User: The target is an acyl-ACP thioesterase from Clostridia, possibly a single domain of it.

Target sequence: MVQAGYEESRKISYFQVDGNRLMTPAALLSDLQEAAINHSDVLGYSVEYLTQKQAGWAVLNWHLEVGRMPKLGETITIQTWCEKCRRMQAIRCFSVLDEKNEVILKGISRWIFMDLEKRKPTNISEEMVLRYHSGQDSAIPGEKFLMPKEGEGVAAVIRSLEITRRDMDTNGHANNVKYLEWAMDDVPDEIYDKMQLVDVRIVYRKECVRGAEIGIKTYIKMTDQGREVLTFITDKEQAVLAEVATLWG

Starting 63-residue minibinder: SEEEEMEEILDKYLKFYSEDGELDEEDKEELLEVIEDWMRQIYNPKSDDVKRVYKRMKKKIYK

The predicted pose of the binder on its target:
């Protein structure tokens, strides 16, 4: 049985943009996750349904290739599909189109299907695999997910913060989008305001809960492809919770 | 023991992935990612027990 992907259109709202009237990366990531949730809902695998079965998706990483960020008031179309869904993992792809149907952003996300009660990976049922099947290729052909190596030199930003109520998702853990938001807060103004975001990569290594104090270290590096901003988010034992890399051209 | 419990769970994952025959390279990479993620969430990755189990599982996967 052939199953198509999913798409929906959204107008970029006043609350999704920064002072430059551009959609923030965190707002975009939120919209991509919502589109993924809506696709799963249409397929019959809503978050509510899965939670009643003590199951859910955990994201491992994101890779976004950015042509440009949408502007305030612009209507975008988010297309999403599963390139792969089998065994315990899925690879979900995204394509974001502008009003002229030109692709302005491509994305890949990698997910593990979880038993939420036992907090371990679990099987994706045969029925579910068939329902998610799209037959569509990767949004970024030939992509291999790699994070930049450790930060070089002295960290440009070192800070800490406490995870609070507004940082939490429905599962009692820090919302995956918050890690990107915190990393973007550390991008220096001369990069953020004067350069173009061209690539975002996020890896989630360990979950944290409300009340946790986290450390954030951000490094900046010149590369052949532009300015690379690498943020490590750690717990108080220095275990890495997440890593965020952005590339600016 | 904790080491035995870890390996029993991981052996079930290996069995599930290999039900259709020998693993191709993509399956091996996926299984290793699943194992690494689970072990990192539940256990201390610096523990000698965790390191020993991981090494044994990697050998089983790539043999």
């Amino acid at each position: 049985m052939v199953q198509a992907g999913y798409e929906e259109s959204r107008k970029i709202s006043y609350f999704q943009v920064d002072g430059n009237r551009l959609m923030t990366p965190a707002a975009l990531l939120s919209d991509l996750q919502e589109a993924a949730i809506n696709h799963s809902d249409v397929l019959g695998y809503s978050v509510e349904y899965l939670t009643q079965k003590q199951a859910g998706w955990a994201v491992l990483n994101w890779h976004l290739e950015v042509g440009r960020m949408p502007k305030l008031g612009e209507t975008i179309t988010i297309q999403t599909w599963c390139e792969k869904c089998r065994r315990m993992q899925a690879i979900r792809c995204f394509s974001v189109l502008d009003e002229k149907n030109e692709v302005i952003l491509k994305g890949i996300s990698r997910w593990i299907f979880m038993d939420l009660e036992k907090r371990k990976p679990t099987n994706i049922s045969e029925e579910m695999v068939l329902r998610y099947h799209s037959g569509q290729d990767s949004a970024i052909p030939g992509e291999k997910f790699l994070m930049p190596k450790e930060g070089e030199g002295v960290a440009a930003v070192i800070r800490s913060l406490e995870i609070t109520r507004r940082d939490m998702d429905t599962n009692g853990h820090a919302n995956n989008v918050k890690y990107l938001e915190w990393a973007m807060d550390d991008v220096p103004d001369e990069i953020y305001d004067k350069m173009q975001l061209v690539d975002v990569r996020i890896v989630y290594r360990k979950e944290c809960v409300r009340g946790a104090e986290i450390g954030i270290k951000t490094y900046i590096k010149m590369t052949d492809q532009g300015r690379e901003v690498l943020t490590f988010i750690t717990d108080k034992e220095q275990a890495v919770l997440a890593e965020v890399a952005t590339l600016w051209g | 023991s904790e080491e035995e419990e870890m390996e029993e769970i991981l052996d079930k994952y290996l069995k599930f992935y290999s039900e259709d025959g020998e693993l191709d390279e993509e399956d091996k990479e996926e299984l290793l990612e699943v194992i690494e993620d689970w072990m990192r969430q539940i256990y201390n990755p610096k523990s000698d027990d965790v390191k020993r189990v991981y090494k044994r599982m990697k050998k089983k996967i790539y043999k």

What is the site like?

Expert: Its strands and loops mix nonpolar residues, including L60, M88, I112 and P121, with basic ones, including K84, R86, R87, K120 and R205. Every structure and binding effect discussed here is predicted by computation, not measured.

User: What does E33A do in the binder's second helix?

Expert: E33 has no assignable contacts, because the starting design has no reliable placement on the target. The mutant ranks lower. It is just as hard to place, so contacts cannot explain the drop. The start remains the template, meaning the best design so far.

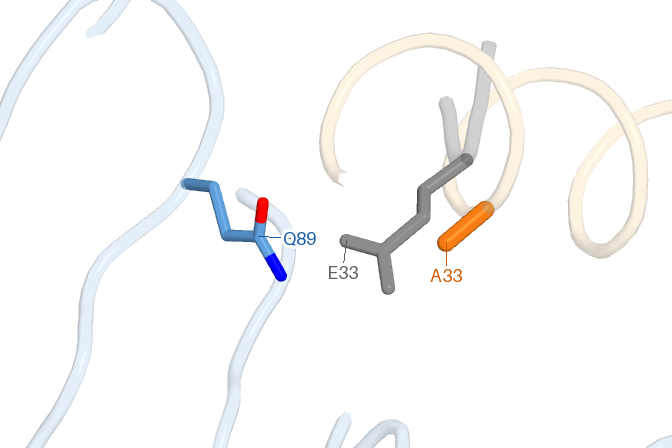
E33A near target Q89, with the old side chain gray, the new one orange and target residues blue. Each close-up shows one of several predicted models, with close polar atoms joined by dashes; the text follows the consensus of the predictions, so the two can differ.

User: And D37H, in the same helix?

Expert: D37 likewise has no dependable partners. Predicted affinity rises sharply, and this design becomes the template. The binder now takes a defined position, with H37 against target L60, I112 and M114. This nonpolar patch probably accepts a largely neutral ring more readily than a carboxylate, which is costly to strip of water.

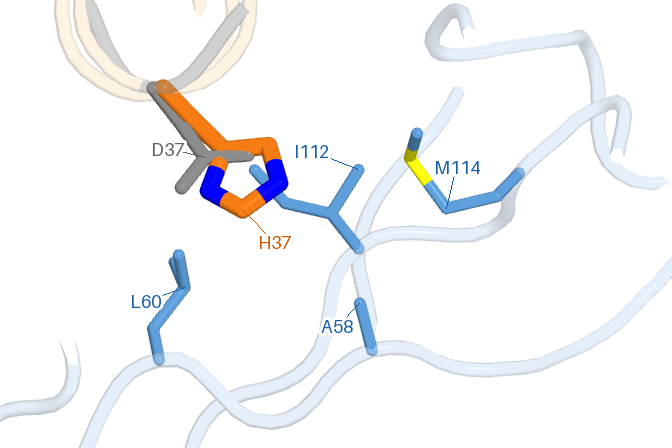
D37H with target A58, L60, I112 and M114.

User: What about R40H, a turn further along?

Expert: Binder R40 lies against target R205, despite their like charges. The design underperforms in silico. H40 and binder Q41 gain backbone hydrogen bonds to target K206, but arginine's long contact with R205 may be worth more than relief from repulsion.

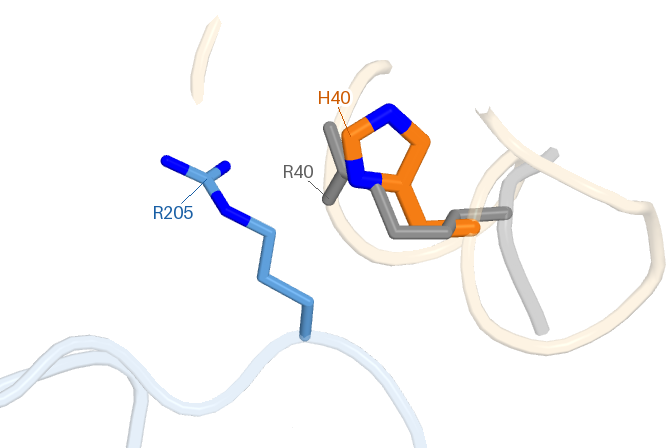
R40H beside target R205.

User: How does Y17S in the first helix fare?

Expert: Binder Y17 rests on target R87 and M88, with a backbone hydrogen bond to R87. This design ranks far lower. S17 keeps no lasting contact, while binder Y13 leaves target P121 and binder F16 leaves M88. The tyrosine seems to seat this whole stretch of helix.

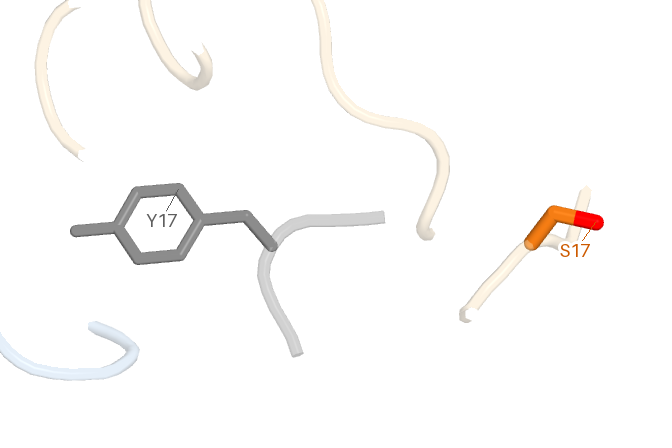
Y17S, with the old binder overlaid on the new pose.

User: Suppose Y17E, R40E, Q41E and I42Y come together?

Expert: Besides the contacts of Y17 and R40, binder Q41 hydrogen-bonds to the backbone of target R205, and I42 touches target R119. Predicted affinity falls steeply. No reliable pose remains, although the added acids might seem to suit a basic site. Losing Y17 is a plausible cause, but it is not isolated here.

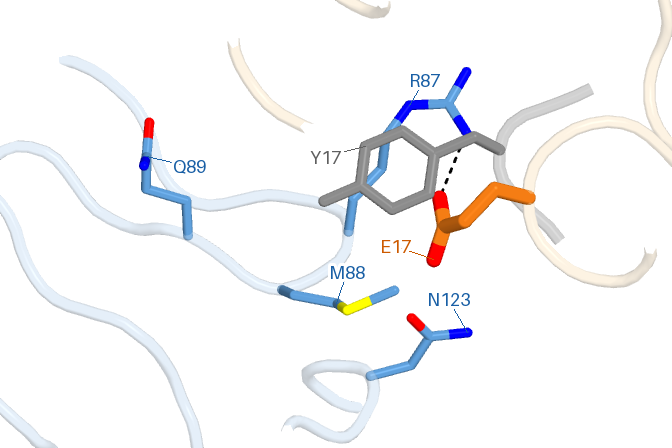
Y17E with target R87, M88, Q89 and N123.

User: What happens with Y13L, F16L, E30D and E33I?

Expert: Binder Y13 contacts target M88 and P121, hydrogen-bonding to the latter's backbone, and F16 meets target R87, M88 and N123. E30 forms salt bridges with target K84 and R86, and E33 hydrogen-bonds to target Q89.

The design ranks higher and becomes the template, carrying H37 along. L13 sits on M88 and P121, while L16 meets M88 and N123, with a backbone hydrogen bond to N123. D30 keeps the K84 bridge, and I33 grazes target L60 and Q89. The binder loop also engages R87, through backbone hydrogen bonds from G21 and E22 and packing from L23, though I42 leaves target R119. The smaller leucines may let the loop approach, but the gain belongs to the set.

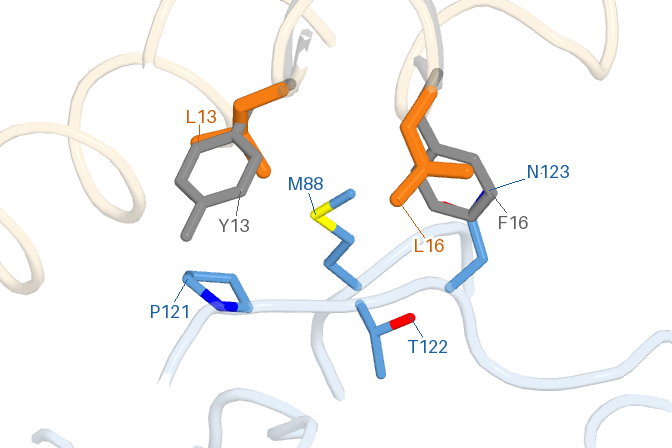
F16L and Y13L near target M88, P121, T122 and N123, with the old binder overlaid on the new pose.

User: And L16R, D20A, D30K and Q41R?

Expert: L16 and D30 hold the contacts just described, loop residue D20 brushes target R87, and Q41 hydrogen-bonds to the target backbone at R205 and E207. This combination ranks far below the template. It cannot be placed with confidence. Every mutation makes the binder more positive, so repulsion from the basic site is a likely reason.

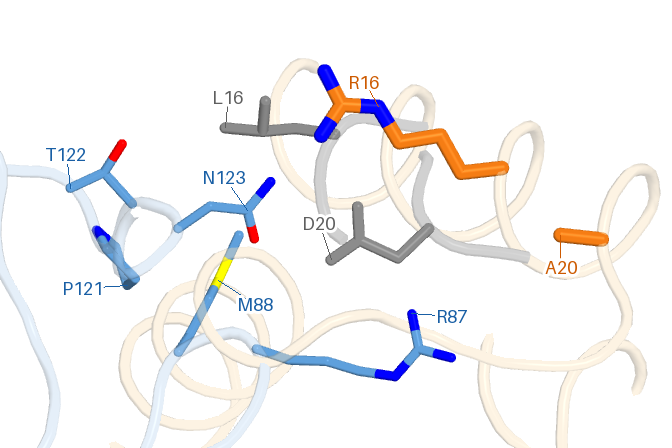
L16R and D20A overlaid on the earlier pose, near target R87, M88 and N123.

User: What of Y17A, S18K, E29K and R40Y?

Expert: Binder Y17 covers target R87 and M88, S18 only skims R87, E29 has no regular partner, and R40 adjoins target R205. Predicted affinity falls. A17 keeps only the backbone bond, Y40 and the lysines contribute little or no contact, and binder L13 loses M88. Thinner packing around M88 may outweigh new contacts elsewhere, though no single mutation can be blamed.

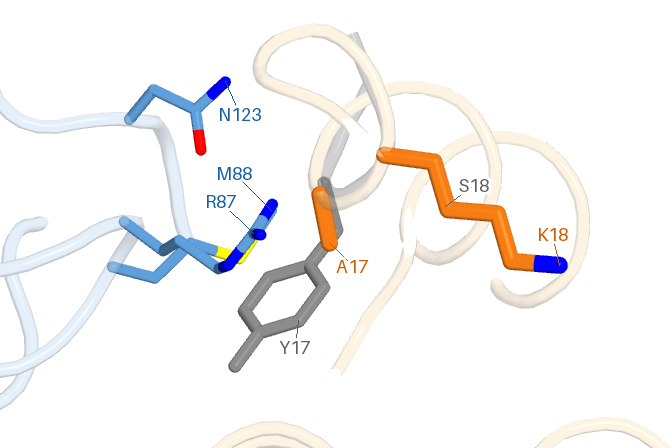
Y17A and S18K with target R87, M88 and N123.

User: How about L16I, E19V, E26D and V34K?

Expert: Binder L16 meets target M88 and N123, E19 grazes N123, and E26 pairs with target K84. V34 nestles among target M88, Q89, I112 and P121. In silico, the design underperforms badly. It has no trustworthy pose. A lysine charge in that mostly nonpolar pocket is the chief suspect, although the other mutations may contribute.

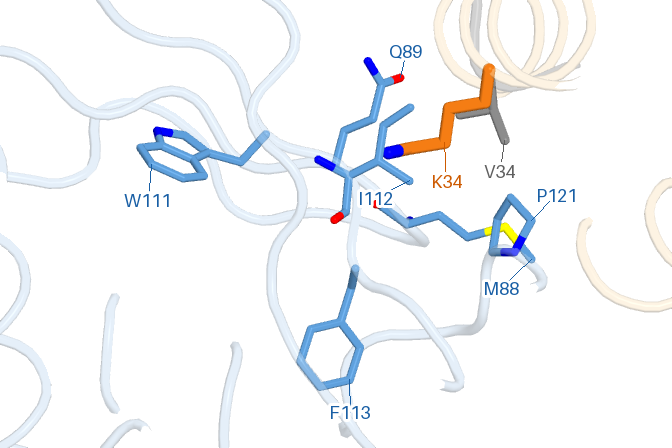
V34K overlaid on the earlier pose, among target M88, Q89, I112 and P121.

User: What does V50S do in the third helix?

Expert: V50 makes no sustained contact with the target. The mutant ranks lower. S50 makes none either, and binder Q41 even gains contact with target K206, so the interface offers no explanation. Serine might weaken the binder's own fold.

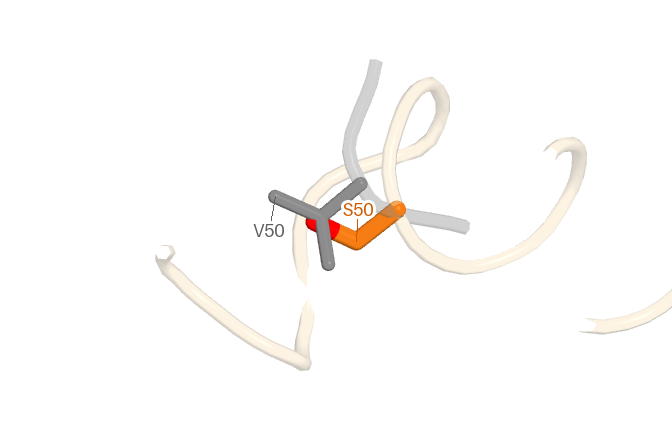
V50S, with no target residue close enough to draw.

User: And Y17S on the present template?

Expert: Y17 still lies over target R87 and M88. Predicted affinity falls, though less severely than before. S17 retains the backbone bond to R87, but binder G21 loses its own, and L13 slips off M88. Again, tyrosine appears to support its neighbors' contacts.

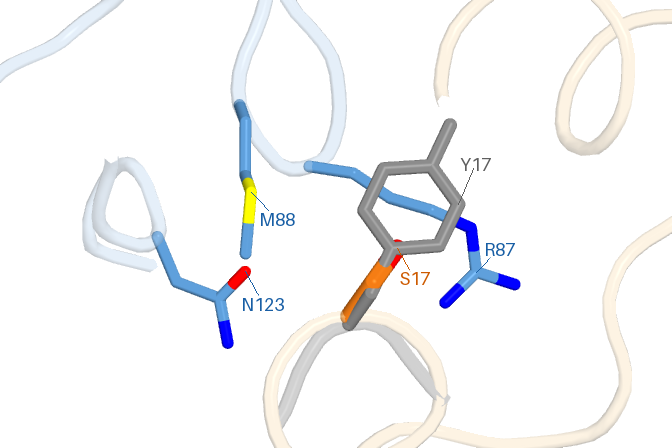
Y17S with target R87, M88 and N123.

User: What follows from I9Y, in the first helix?

Expert: Binder I9 leans on target K120. The design ranks much lower. Y9 still reaches K120, but binder G21, E22 and L23 all let go of target R87. The bulkier ring may shift the binder enough to disengage that loop.

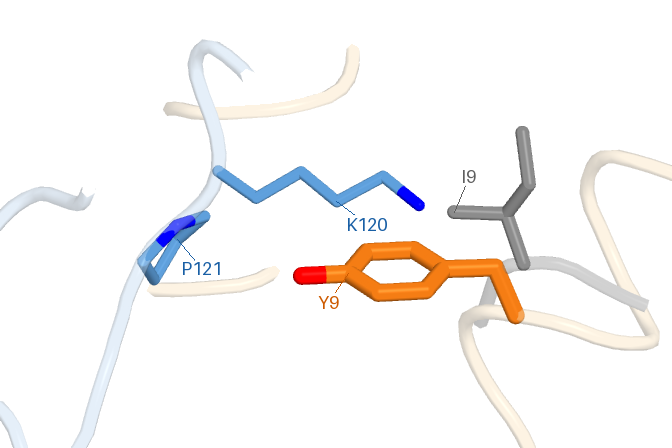
I9Y beside target K120 and P121.

User: How does Y17M compare?

Expert: Y17 provides its backbone bond and its packing against target R87 and M88. With methionine, predicted affinity falls a long way. M17 keeps those contacts, and binder D24 adds a salt bridge to target R86, so the contacts do not account for the loss. Perhaps a flexible chain cannot reproduce tyrosine's fit.

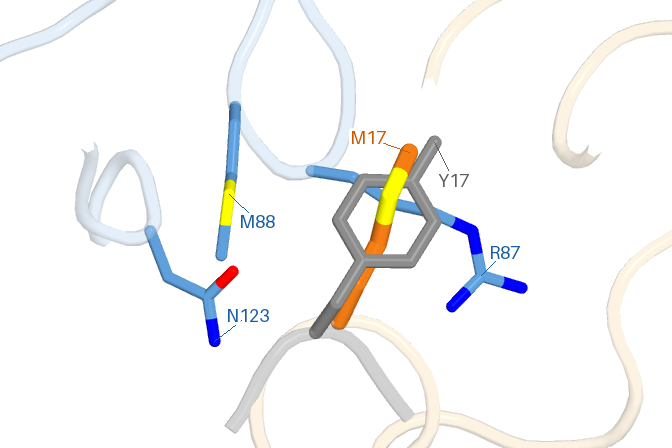
Y17M with target R87, M88 and N123.

User: And D20I, in the loop?

Expert: Binder D20 has only glancing contact with target R87. The ranking is essentially unchanged, and the template keeps D20. I20 settles against R87 and binder D24 pairs with target R86, while L16 loses its packing on target N123. These changes may cancel out.

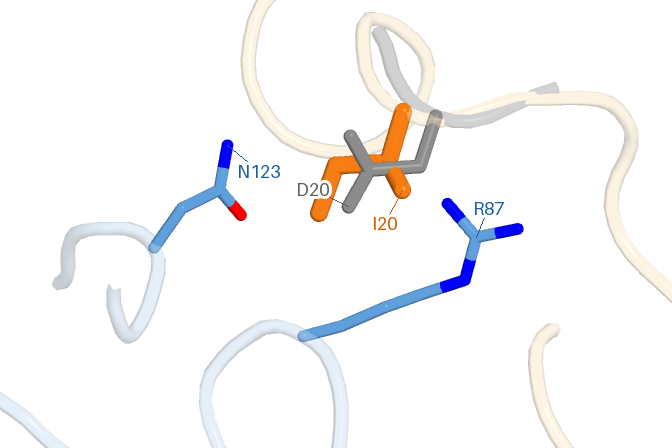
D20I near target R87 and N123.

User: What about Y17F, E22P, W38Q and R40Y?

Expert: Binder Y17 and E22 engage target R87, and R40 meets target R205. W38 lies on target K120 and P121 and hydrogen-bonds to the backbone of R119. The design underperforms by a wide margin in silico. F17, P22 and Y40 keep the old partners, but Q38 retains only P121. Binder V34 also loses target M88, and H37 loses I112. Removing the broad indole plausibly loosens the second helix's fit, though that mutation is not tested alone.

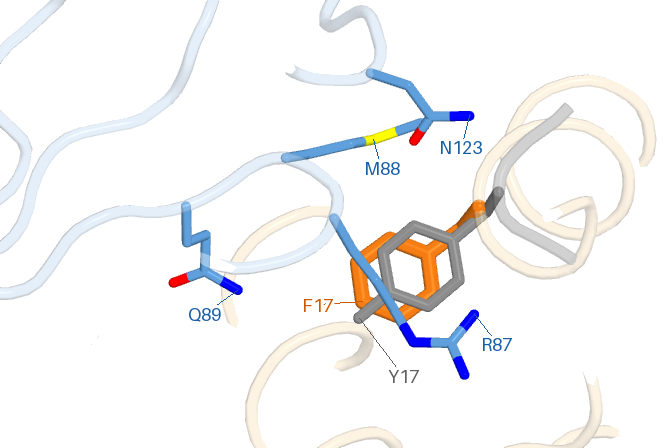
Y17F with target R87, M88, Q89 and N123.

User: What does L16F do by itself?

Expert: Binder L16 touches target M88 and N123. Restoring phenylalanine makes predicted affinity fall sharply. F16 keeps both partners and adds target T122, so more contact need not be better. The ring may fit this spot less comfortably, which suggests that F16L contributes to the earlier combined gain.

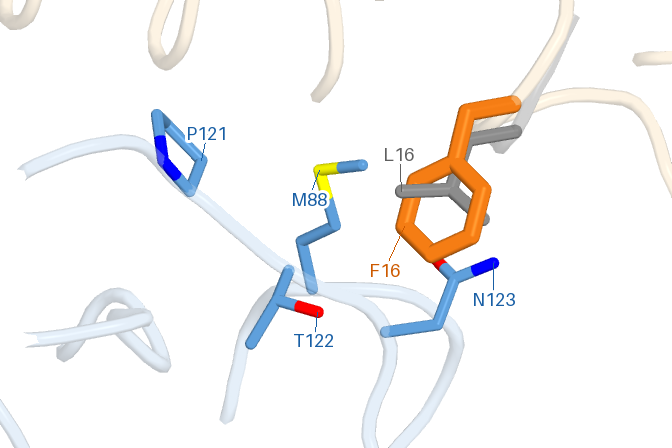
L16F with target M88, P121, T122 and N123.

User: And I9F, L23M, D30E and R40Y?

Expert: On the target, I9 touches K120, L23 touches R87, D30 meets K84 and Q89, and R40 meets R205. This design ranks far lower. E30 keeps its partners, and F9 and Y40 add target P121 and K206 respectively. However, the binder loop, including M23, releases R87, and L16 loses its bond to target N123. The resemblance to I9Y points toward the ring at position 9, but L23M could also be responsible.

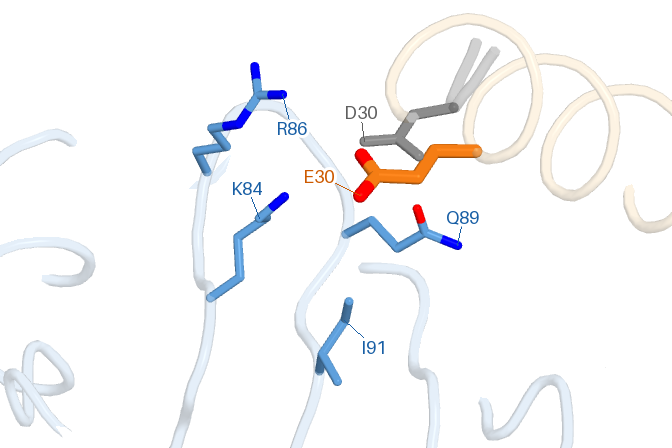
D30E with target K84, R86, Q89 and I91.

User: How does D27Y fare, in the second helix?

Expert: Binder D27 forms salt bridges with target R86 and R87. Predicted affinity falls drastically. No dependable pose survives, probably because a bulky neutral ring cannot replace a carboxylate pairing with those arginines.

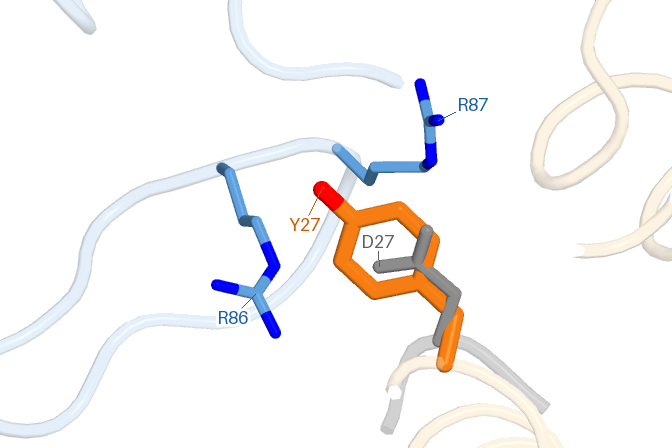
D27Y beside target R86 and R87.

User: Which design is best overall?

Expert: It is the template carrying D37H together with Y13L, F16L, E30D and E33I. It ranks far above the start, and its predicted interface is confident.

Its sequence: SEEEEMEEILDKLLKLYSEDGELDEEDKEDLLIVIEHWMRQIYNPKSDDVKRVYKRMKKKIYK

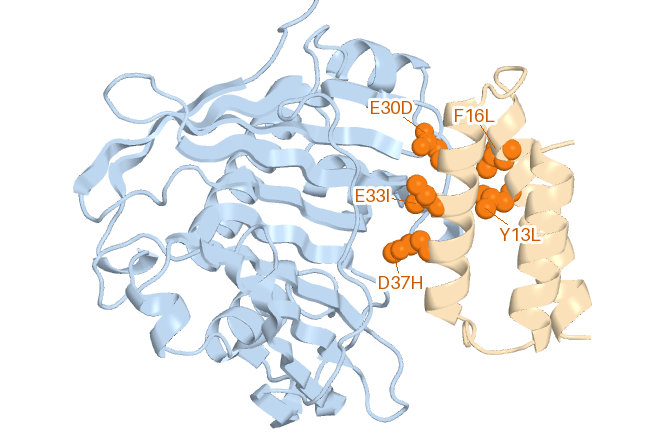
The final complex, with the target pale blue, the binder pale orange and side chains that differ from the start as orange spheres.

User: So what does this target want from a binder?

Expert: The predictions favor uncharged, well-fitted side chains over target L60, M88, I112 and P121, supplied by binder L13, L16, V34 and H37. They also favor tyrosine at 17, against target R87 and M88, with the binder loop from 21 to 23 holding R87. Acids at binder 26, 27 and 30 complement target K84, R86 and R87. Binder I9 and W38 cover target K120, while R40 and Q41 meet target R205. Single mutations support I9, L16, Y17, D27, H37 and R40; the case for the others rests on contacts and combined changes.

The predictions disfavor aromatic rings at 9 or 16, replacing Y17 or D27, and serine at 50, even though it lies off the interface. Less directly, they argue against adding positive charge opposite the basic residues, putting a charge at 34, or giving up the tryptophan at 38.